A binder for this site on UDP-N-acetylglucosamine kinase from Eubacteriales faced a problem of mixed chemistry. Nonpolar side chains lay among polar and charged groups, spread over helices and loops, and covering the former risked stripping water from the latter without offering a partner in return. Every structure and outcome described here was predicted by computation, and none was measured.

The target sequence was: MKTPYIRLNEKVVVIINGKGGAGKDTVCDITANFFKSETVSAITPIKKIAREFGWNGEKDKKSRKFLSDLKRAFINYNGLPNKYLEEEYYKFMESDIDILFVHIRENDQIDDFKRRVKSKCITLLIRTKVNNQSEIQYGNYSDDNVEDYNYDYYYLNNQPLENLSSDFLHFIMGVFKKEGVLCCENA

The starting design, a helical minibinder of 64 residues, was: NSEQAEKNMKEAEALLEKFKKEGITQKEIIEAVNLFLEKGISDELMDMLLEIYKESLKKRAAAQ

Structure prediction before any mutation:
Amino acid sequence: MKTPYIRLNEKVVVIINGKGGAGKDTVCDITANFFKSETVSAITPIKKIAREFGWNGEKDKKSRKFLSDLKRAFINYNGLPNKYLEEEYYKFMESDIDILFVHIRENDQIDDFKRRVKSKCITLLIRTKVNNQSEIQYGNYSDDNVEDYNYDYYYLNNQPLENLSSDFLHFIMGVFKKEGVLCCENA
Amino acid sequence: NSEQAEKNMKEAEALLEKFKKEGITQKEIIEAVNLFLEKGISDELMDMLLEIYKESLKKRAAAQ
């Protein structure tokens, strides 16, 4: 039996970013339980190429560095990741899906993809609270690059997993209300 | 039509009271949000609905 969905009166693209372990995938999965949404990632065509040429799907540090380097090479050579995302965006615009989550980590690629989107587009940073107040040290470290961008919205993932669903639902409903995309009249 | 708007508000308040007493499931919150949006229910009552859902999840987690 199909679960009903909360519908929007206008499609929205949500460019989503966050440090590793911040819960980006989890909040996208939560959203898909309530809204018609799909998720795409800038790394997908890179992973496809890597698999065709011997990457076995491992997620260790060596593999992550390899994928990152390969992605950078293709960004510089022909812009493959954002060309792929643009193709996925046009499929989304022809679909019955209301929300497209787009995972992009690099600030210049976020700006480039925003220029390709012709409909409502917002940026969202997922953050996590660092225990013992060490977040300033990590924030000054590698994570500062993710946070050096001026996002439209910020979500602090500071809930136990069992509460995250309701907390994020409240948050994202507020975002959609502010953006004027909540469906309320079907005249 | 203020008569219809008042009826819609009373029905929404009754539904909120039911959910507050009994709890609210994921399917029910989706249906209720869509209903509140369709009927033009105030932001205040919508916020109450979402808080009831949050409390319902907390109660279920605590009962485990």

The binder's second helix lay against target residues Pro4 to Arg7 and Phe34, while its third followed the target helix running from Glu162 to Lys177. Each mutant was compared with the parent sequence, meaning the best design up to that point.

The first mutant combined K27V, N34D and L57Y, and the modelled interface deteriorated severely. In the parent, binder Lys27 had rested on target Pro4, binder Asn34 had hydrogen-bonded to the backbone of target Tyr5 and Arg7, and binder Leu57 had grazed target Ser166. The mutant could not be placed reliably and was discarded. Aspartate lacks the hydrogen-bond donor of asparagine, a possible cause that could not be separated from the other changes.

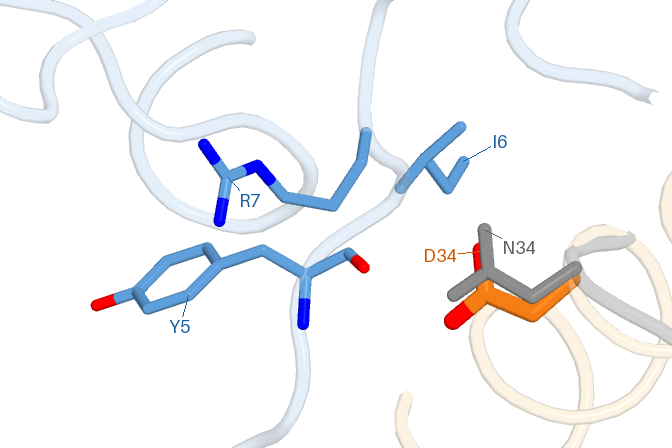
N34D is laid onto the parent's pose, with the old side chain in gray, the new one in orange and target Tyr5, Ile6 and Arg7 in blue. In every panel, a dashed line is a polar contact in that particular model; only those that persist from model to model count as bonds in the text.

With Y53F, in the third helix, the modelled interface improved, and this mutant became the parent sequence. Phenylalanine lay against target Phe34, Ser166 and Leu169, just as tyrosine had. Since only the hydroxyl was removed, these largely nonpolar surroundings probably suited a ring with no polar group to bury.

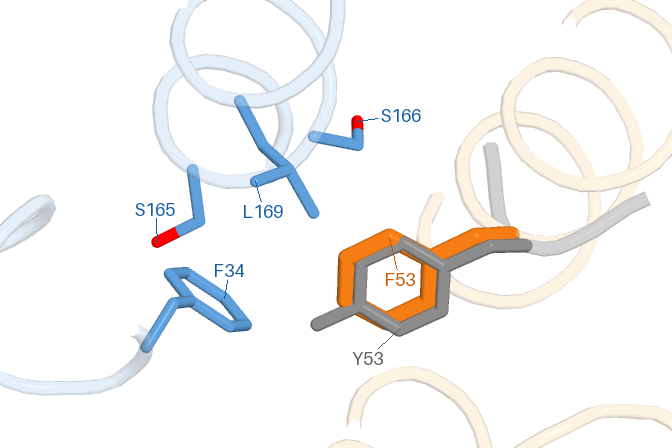
Y53F is shown with target Phe34, Ser166 and Leu169.

E51G, L57P and A61K together left the modelled interface about as it was, and were not kept. All three positions, in the third helix, lost their respective contacts with target His170, Ser166 and Glu162. Binder Lys54, however, now lay against target His170 and hydrogen-bonded to it. This may have offset the losses, even though glycine and proline usually destabilize a helix.

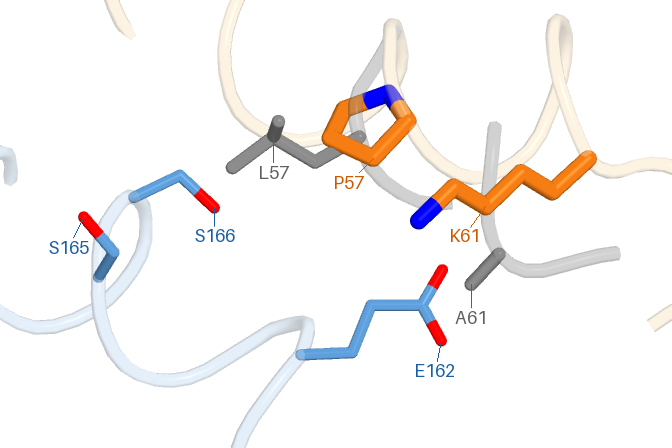
A61K and L57P are shown near target Glu162, Ser165 and Ser166.

The single change K58R made no appreciable difference to the modelled interface, so lysine stayed. Both positively charged side chains only brushed target Asn163 from their place late in the third helix.

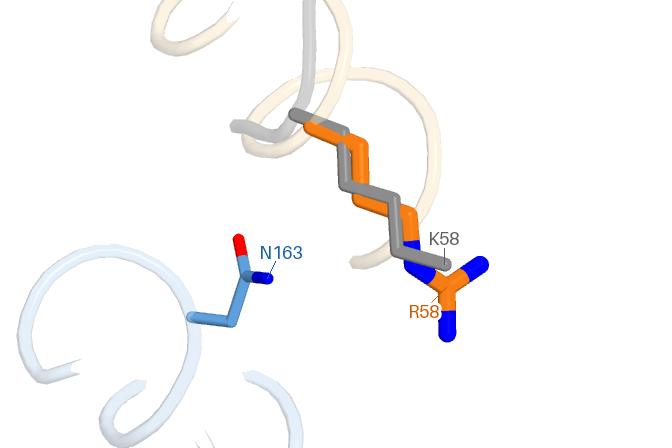
K58R is shown beside target Asn163.

Under E13K, Q26E and K58E, the modelled interface held steady, and the parent sequence was retained. Binder position 13, in the first helix, had no lasting contact with the target in either form. Binder Glu26 lay on target Phe34 as glutamine had, and position 58 still only grazed target Asn163. The altered charges apparently found little to attract or repel.

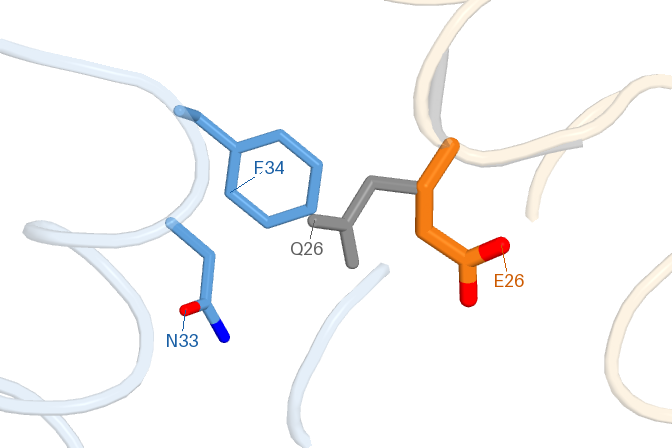
Q26E is shown with target Asn33 and Phe34.

I29D caused the modelled interface to deteriorate sharply and was rejected. Binder Ile29, in the second helix, had pressed against target Phe34, whereas the mutant had no dependable bound arrangement. A carboxylate is costly to remove from water and gains little from the face of an aromatic ring, which probably explained the loss.

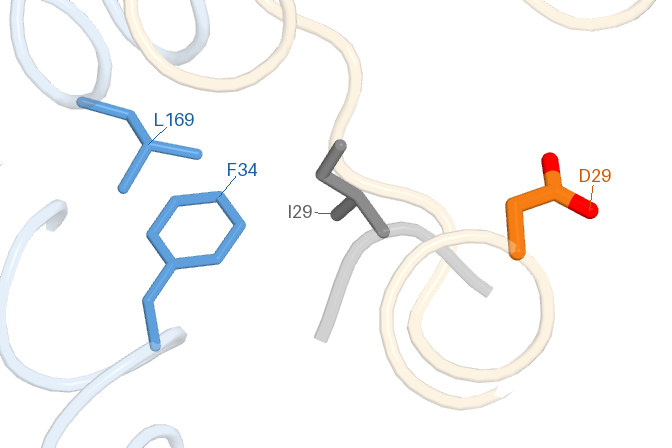
I29D is laid onto the parent's pose near target Phe34 and Leu169.

When I30W, E31D and F53L were combined, the modelled interface deteriorated greatly, and none was kept. Binder Ile30 had nestled among target Pro4, Tyr5, Ile6 and Phe34, binder Glu31 had formed a salt bridge with target Lys2, and binder Phe53 had covered target Phe34, Ser166 and Leu169. No convincing complex emerged for the mutant. Crowding by tryptophan, the shorter reach of aspartate and the loss of the ring at 53 were all plausible causes.

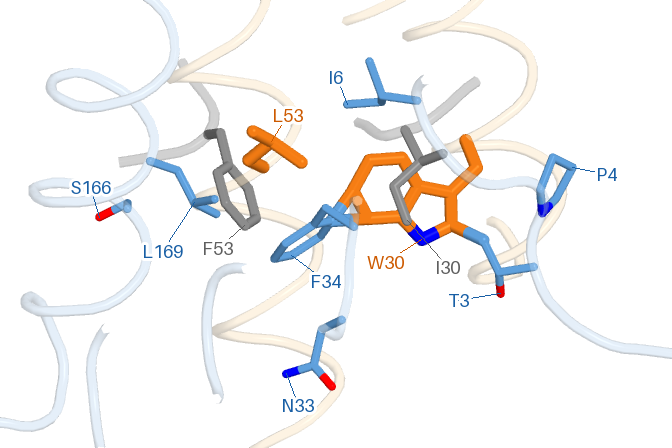
I30W and F53L are shown among target Pro4, Ile6, Phe34, Ser166 and Leu169.

After N34V, the modelled interface deteriorated, and asparagine was retained. Binder Asn34, in the second helix, had hydrogen-bonded to the backbone of target Tyr5. Valine, whose side chain cannot make that bond, leaned on target Ile6 instead. The new nonpolar contact seemingly did not repay the loss of a partner for the target's backbone.

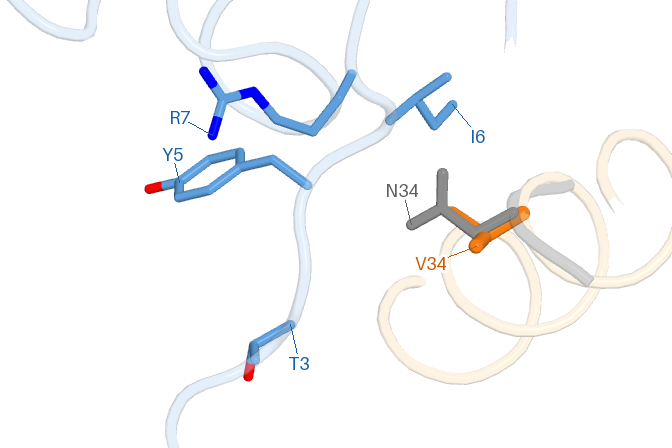
N34V is shown beside target Tyr5, Ile6 and Arg7.

A mutant carrying L50Y, K54G and K58R improved the modelled interface and became the parent sequence. Binder Tyr50 covered target Leu169, His170 and Met173 as leucine had, but with a broader, aromatic surface. Binder Lys54 had lain against target Ser166 and formed a salt bridge with Asp167, while glycine merely skimmed Ser166. Binder Arg58 now rested on target Asn163 and hydrogen-bonded to it. Elsewhere, binder Met46 left target Met173, and binder Lys27 came near the like charge of target Lys2. The gains evidently outweighed these costs, although this mutant could not show which change was responsible.

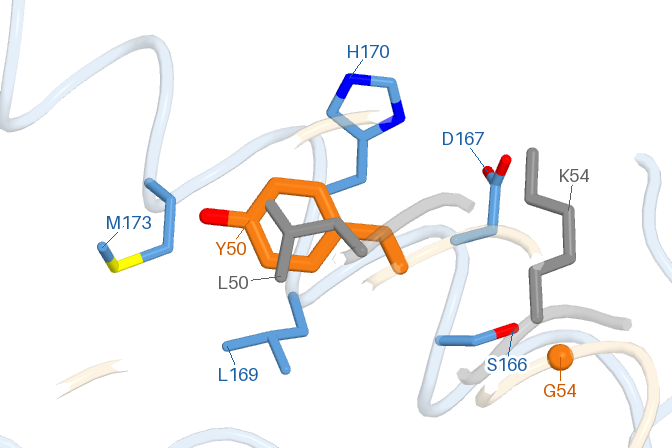
L50Y and K54G are shown with target Ser166, Asp167, Leu169, His170 and Met173.

The reversal R58K left the modelled interface essentially unchanged, and arginine remained in the parent. Lysine stayed against target Asn163 without the hydrogen bond. That bond therefore appeared to be worth little, which pointed to binder position 50, 54 or both as the source of the preceding gain.

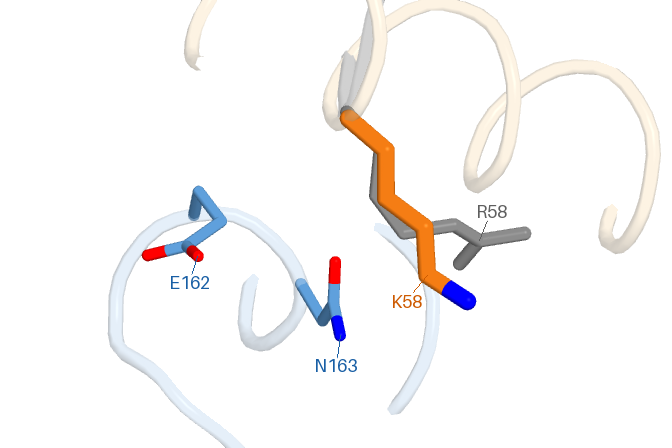
R58K is shown near target Glu162 and Asn163.

N1S, Q26E and L37A brought a steep deterioration of the modelled interface and were dropped. The binder's first residue stayed clear of the target. Binder Glu26 kept its contact with target Phe34 but lost glutamine's hydrogen bond to the backbone of target Asn33. Binder Leu37 had lain against target Met173 and Leu182, whereas alanine only brushed Cys183 and Cys184. Because Q26E had been tolerated in an earlier mutant, the lost bulk at 37 was the likelier cause, though it was not isolated.

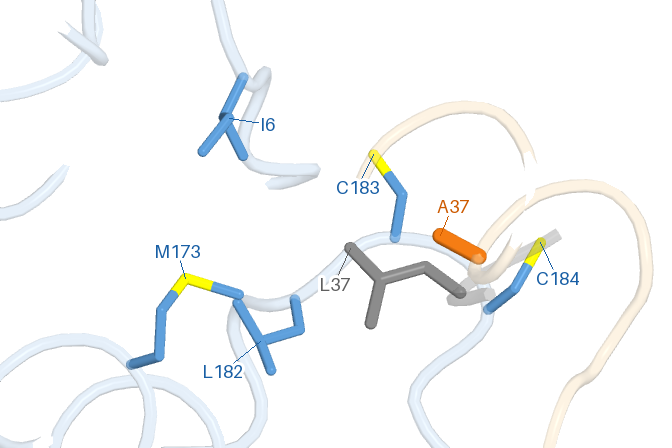
L37A is shown with target Met173, Leu182, Cys183 and Cys184.

With L37V alone, the modelled interface deteriorated, so leucine stayed. Valine still met target Leu182 but no longer reached Met173. Binder Asp43 also ceased to lie against target Lys177, while binder Lys27 drew away from the charge of target Lys2. Nonpolar character alone seemed insufficient at this second-helix position, where leucine's length and shape probably mattered too.

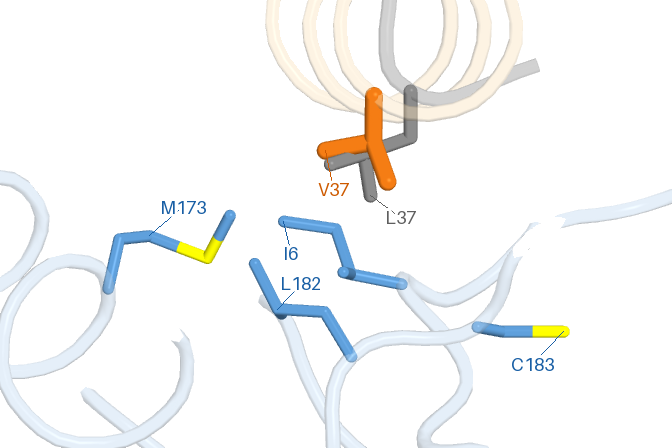
L37V is shown near target Ile6, Met173 and Leu182.

The changes L57I, R58Y and A61S made the modelled interface deteriorate markedly and were not adopted. Binder Ile57 settled on target Glu162, where leucine had only skimmed Glu162, Ser165 and Ser166. Binder Tyr58 lay on target Glu162 and Asn163 without arginine's hydrogen bond, and Ser61 kept only a trace of alanine's contact with Glu162. These modest differences did not explain so large a loss.

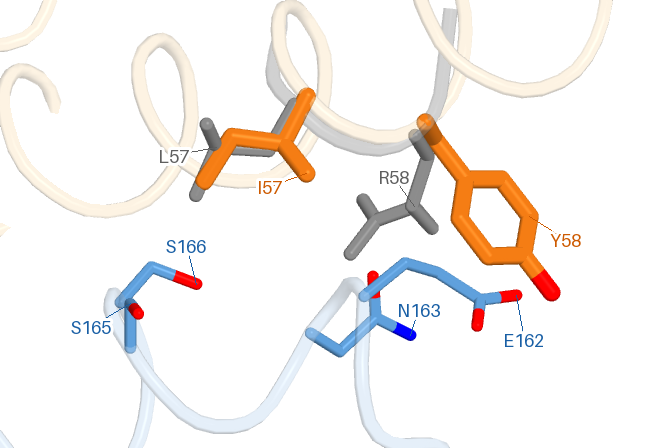
R58Y and L57I are shown with target Glu162, Asn163, Ser165 and Ser166.

In the mutant with M48A, Y50L and G54R, the modelled interface deteriorated, leaving the parent sequence in place. Binder position 48 made no steady contact before or after. Binder Leu50 met target Leu169 and His170 but lacked tyrosine's contact with Met173, which binder Met46 now touched. Binder Arg54 lay on target Ser166, binder Arg58 no longer rested on target Asn163, and binder Ile30 gained target Ile6. The result suggested a preference for Tyr50, Gly54 or both, without distinguishing them.

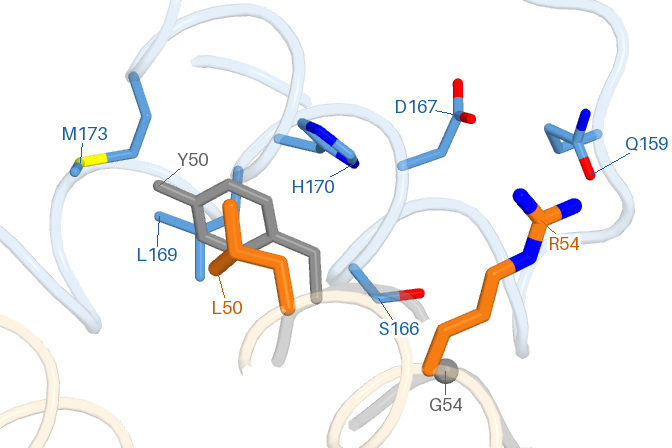
Y50L and G54R are shown among target Ser166, Asp167, Leu169, His170 and Met173.

L37F, E38S and D47E were introduced together, and the modelled interface deteriorated severely. Binder Phe37 kept target Met173 and Leu182 and added Cys184, while position 38 remained out of contact. Binder Glu47 preserved aspartate's hydrogen bond to target His170 and also lay against that residue. The added contacts did not account for the outcome, although a rigid ring at 37 may have fitted less well than leucine. The mutant was set aside.

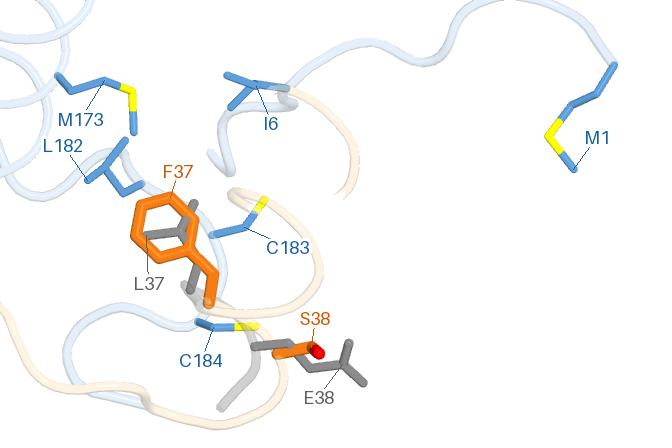
L37F and E38S are shown near target Ile6, Met173, Leu182 and Cys184.

V33L led to a large deterioration of the modelled interface and was not kept. Binder Val33, in the second helix, had fitted against target Ile6 and Met173, but leucine retained only Met173. The binder shifted as a whole, its Leu37 lifting off target Leu182 and its Asp43 off target Lys177. The space was probably too snug for even one more carbon.

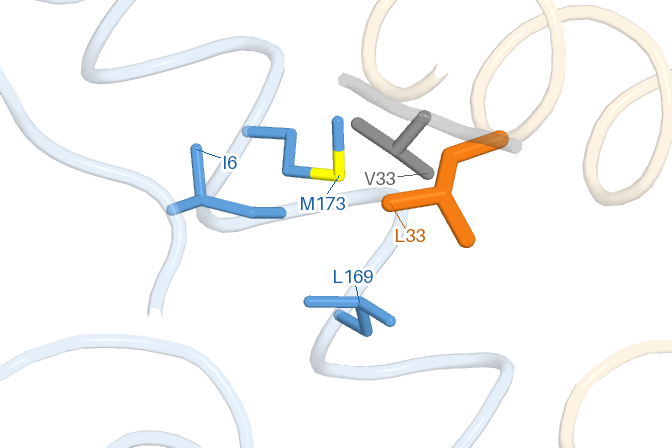
V33L is shown with target Ile6, Leu169 and Met173.

With Q26I, N34Q and D47N, the modelled interface deteriorated drastically, and the parent sequence stood. Binder Gln26 and Asn34 had hydrogen-bonded to the target backbone at Asn33 and Tyr5, respectively, and binder Asp47 to target His170. The mutant found no reliable position on the target. Isoleucine lacks a polar group, glutamine extends the amide's reach and asparagine removes a charge, so any of those bonds might have suffered.

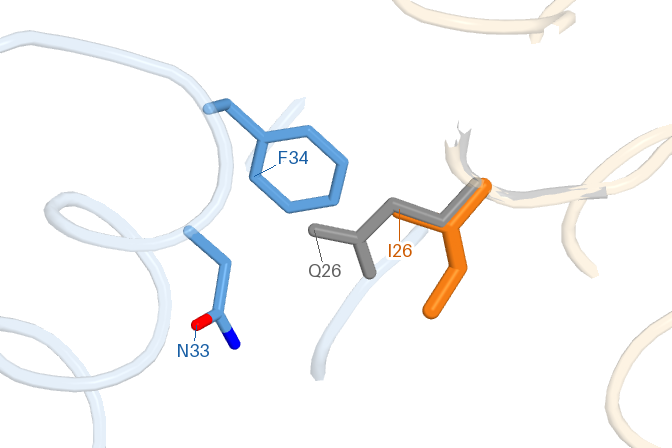
Q26I is laid onto the parent's pose beside target Asn33 and Phe34.

The best design overall carried L50Y, Y53F, K54G and K58R. Its interface was predicted with confidence and was greatly improved over that of the starting design.

Its sequence was: NSEQAEKNMKEAEALLEKFKKEGITQKEIIEAVNLFLEKGISDELMDMLYEIFGESLRKRAAAQ

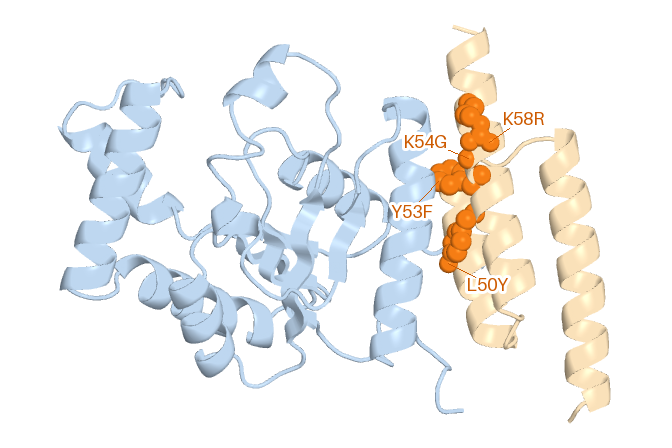
The whole final complex is shown with the target in pale blue, the binder in pale orange and the side chains that differ from the start as orange spheres.

For this target, the predictions favored a closely fitted nonpolar core. On the binder's second helix, that meant Ile29 and Ile30 against target Phe34, a small branched valine at 33 against target Ile6 and Met173, and leucine at 37 spanning target Met173 and Leu182. On the third helix, they favored phenylalanine over tyrosine at 53, and the combination of glycine at 54 with tyrosine at 50 over target Leu169, His170 and Met173. Around the core, asparagine at 34 supplied a hydrogen bond to the target backbone. Binder Gln26, Asp43 and Asp47 paired with target Asn33, Lys177 and His170, although their separate worth was not established, and position 58 accepted lysine or arginine. The predictions argued against a negative charge at 29, extra bulk at 33, a nonpolar replacement for the amide at 34 and a shorter side chain at 37, and they gave no assurance that added contacts would improve the fit.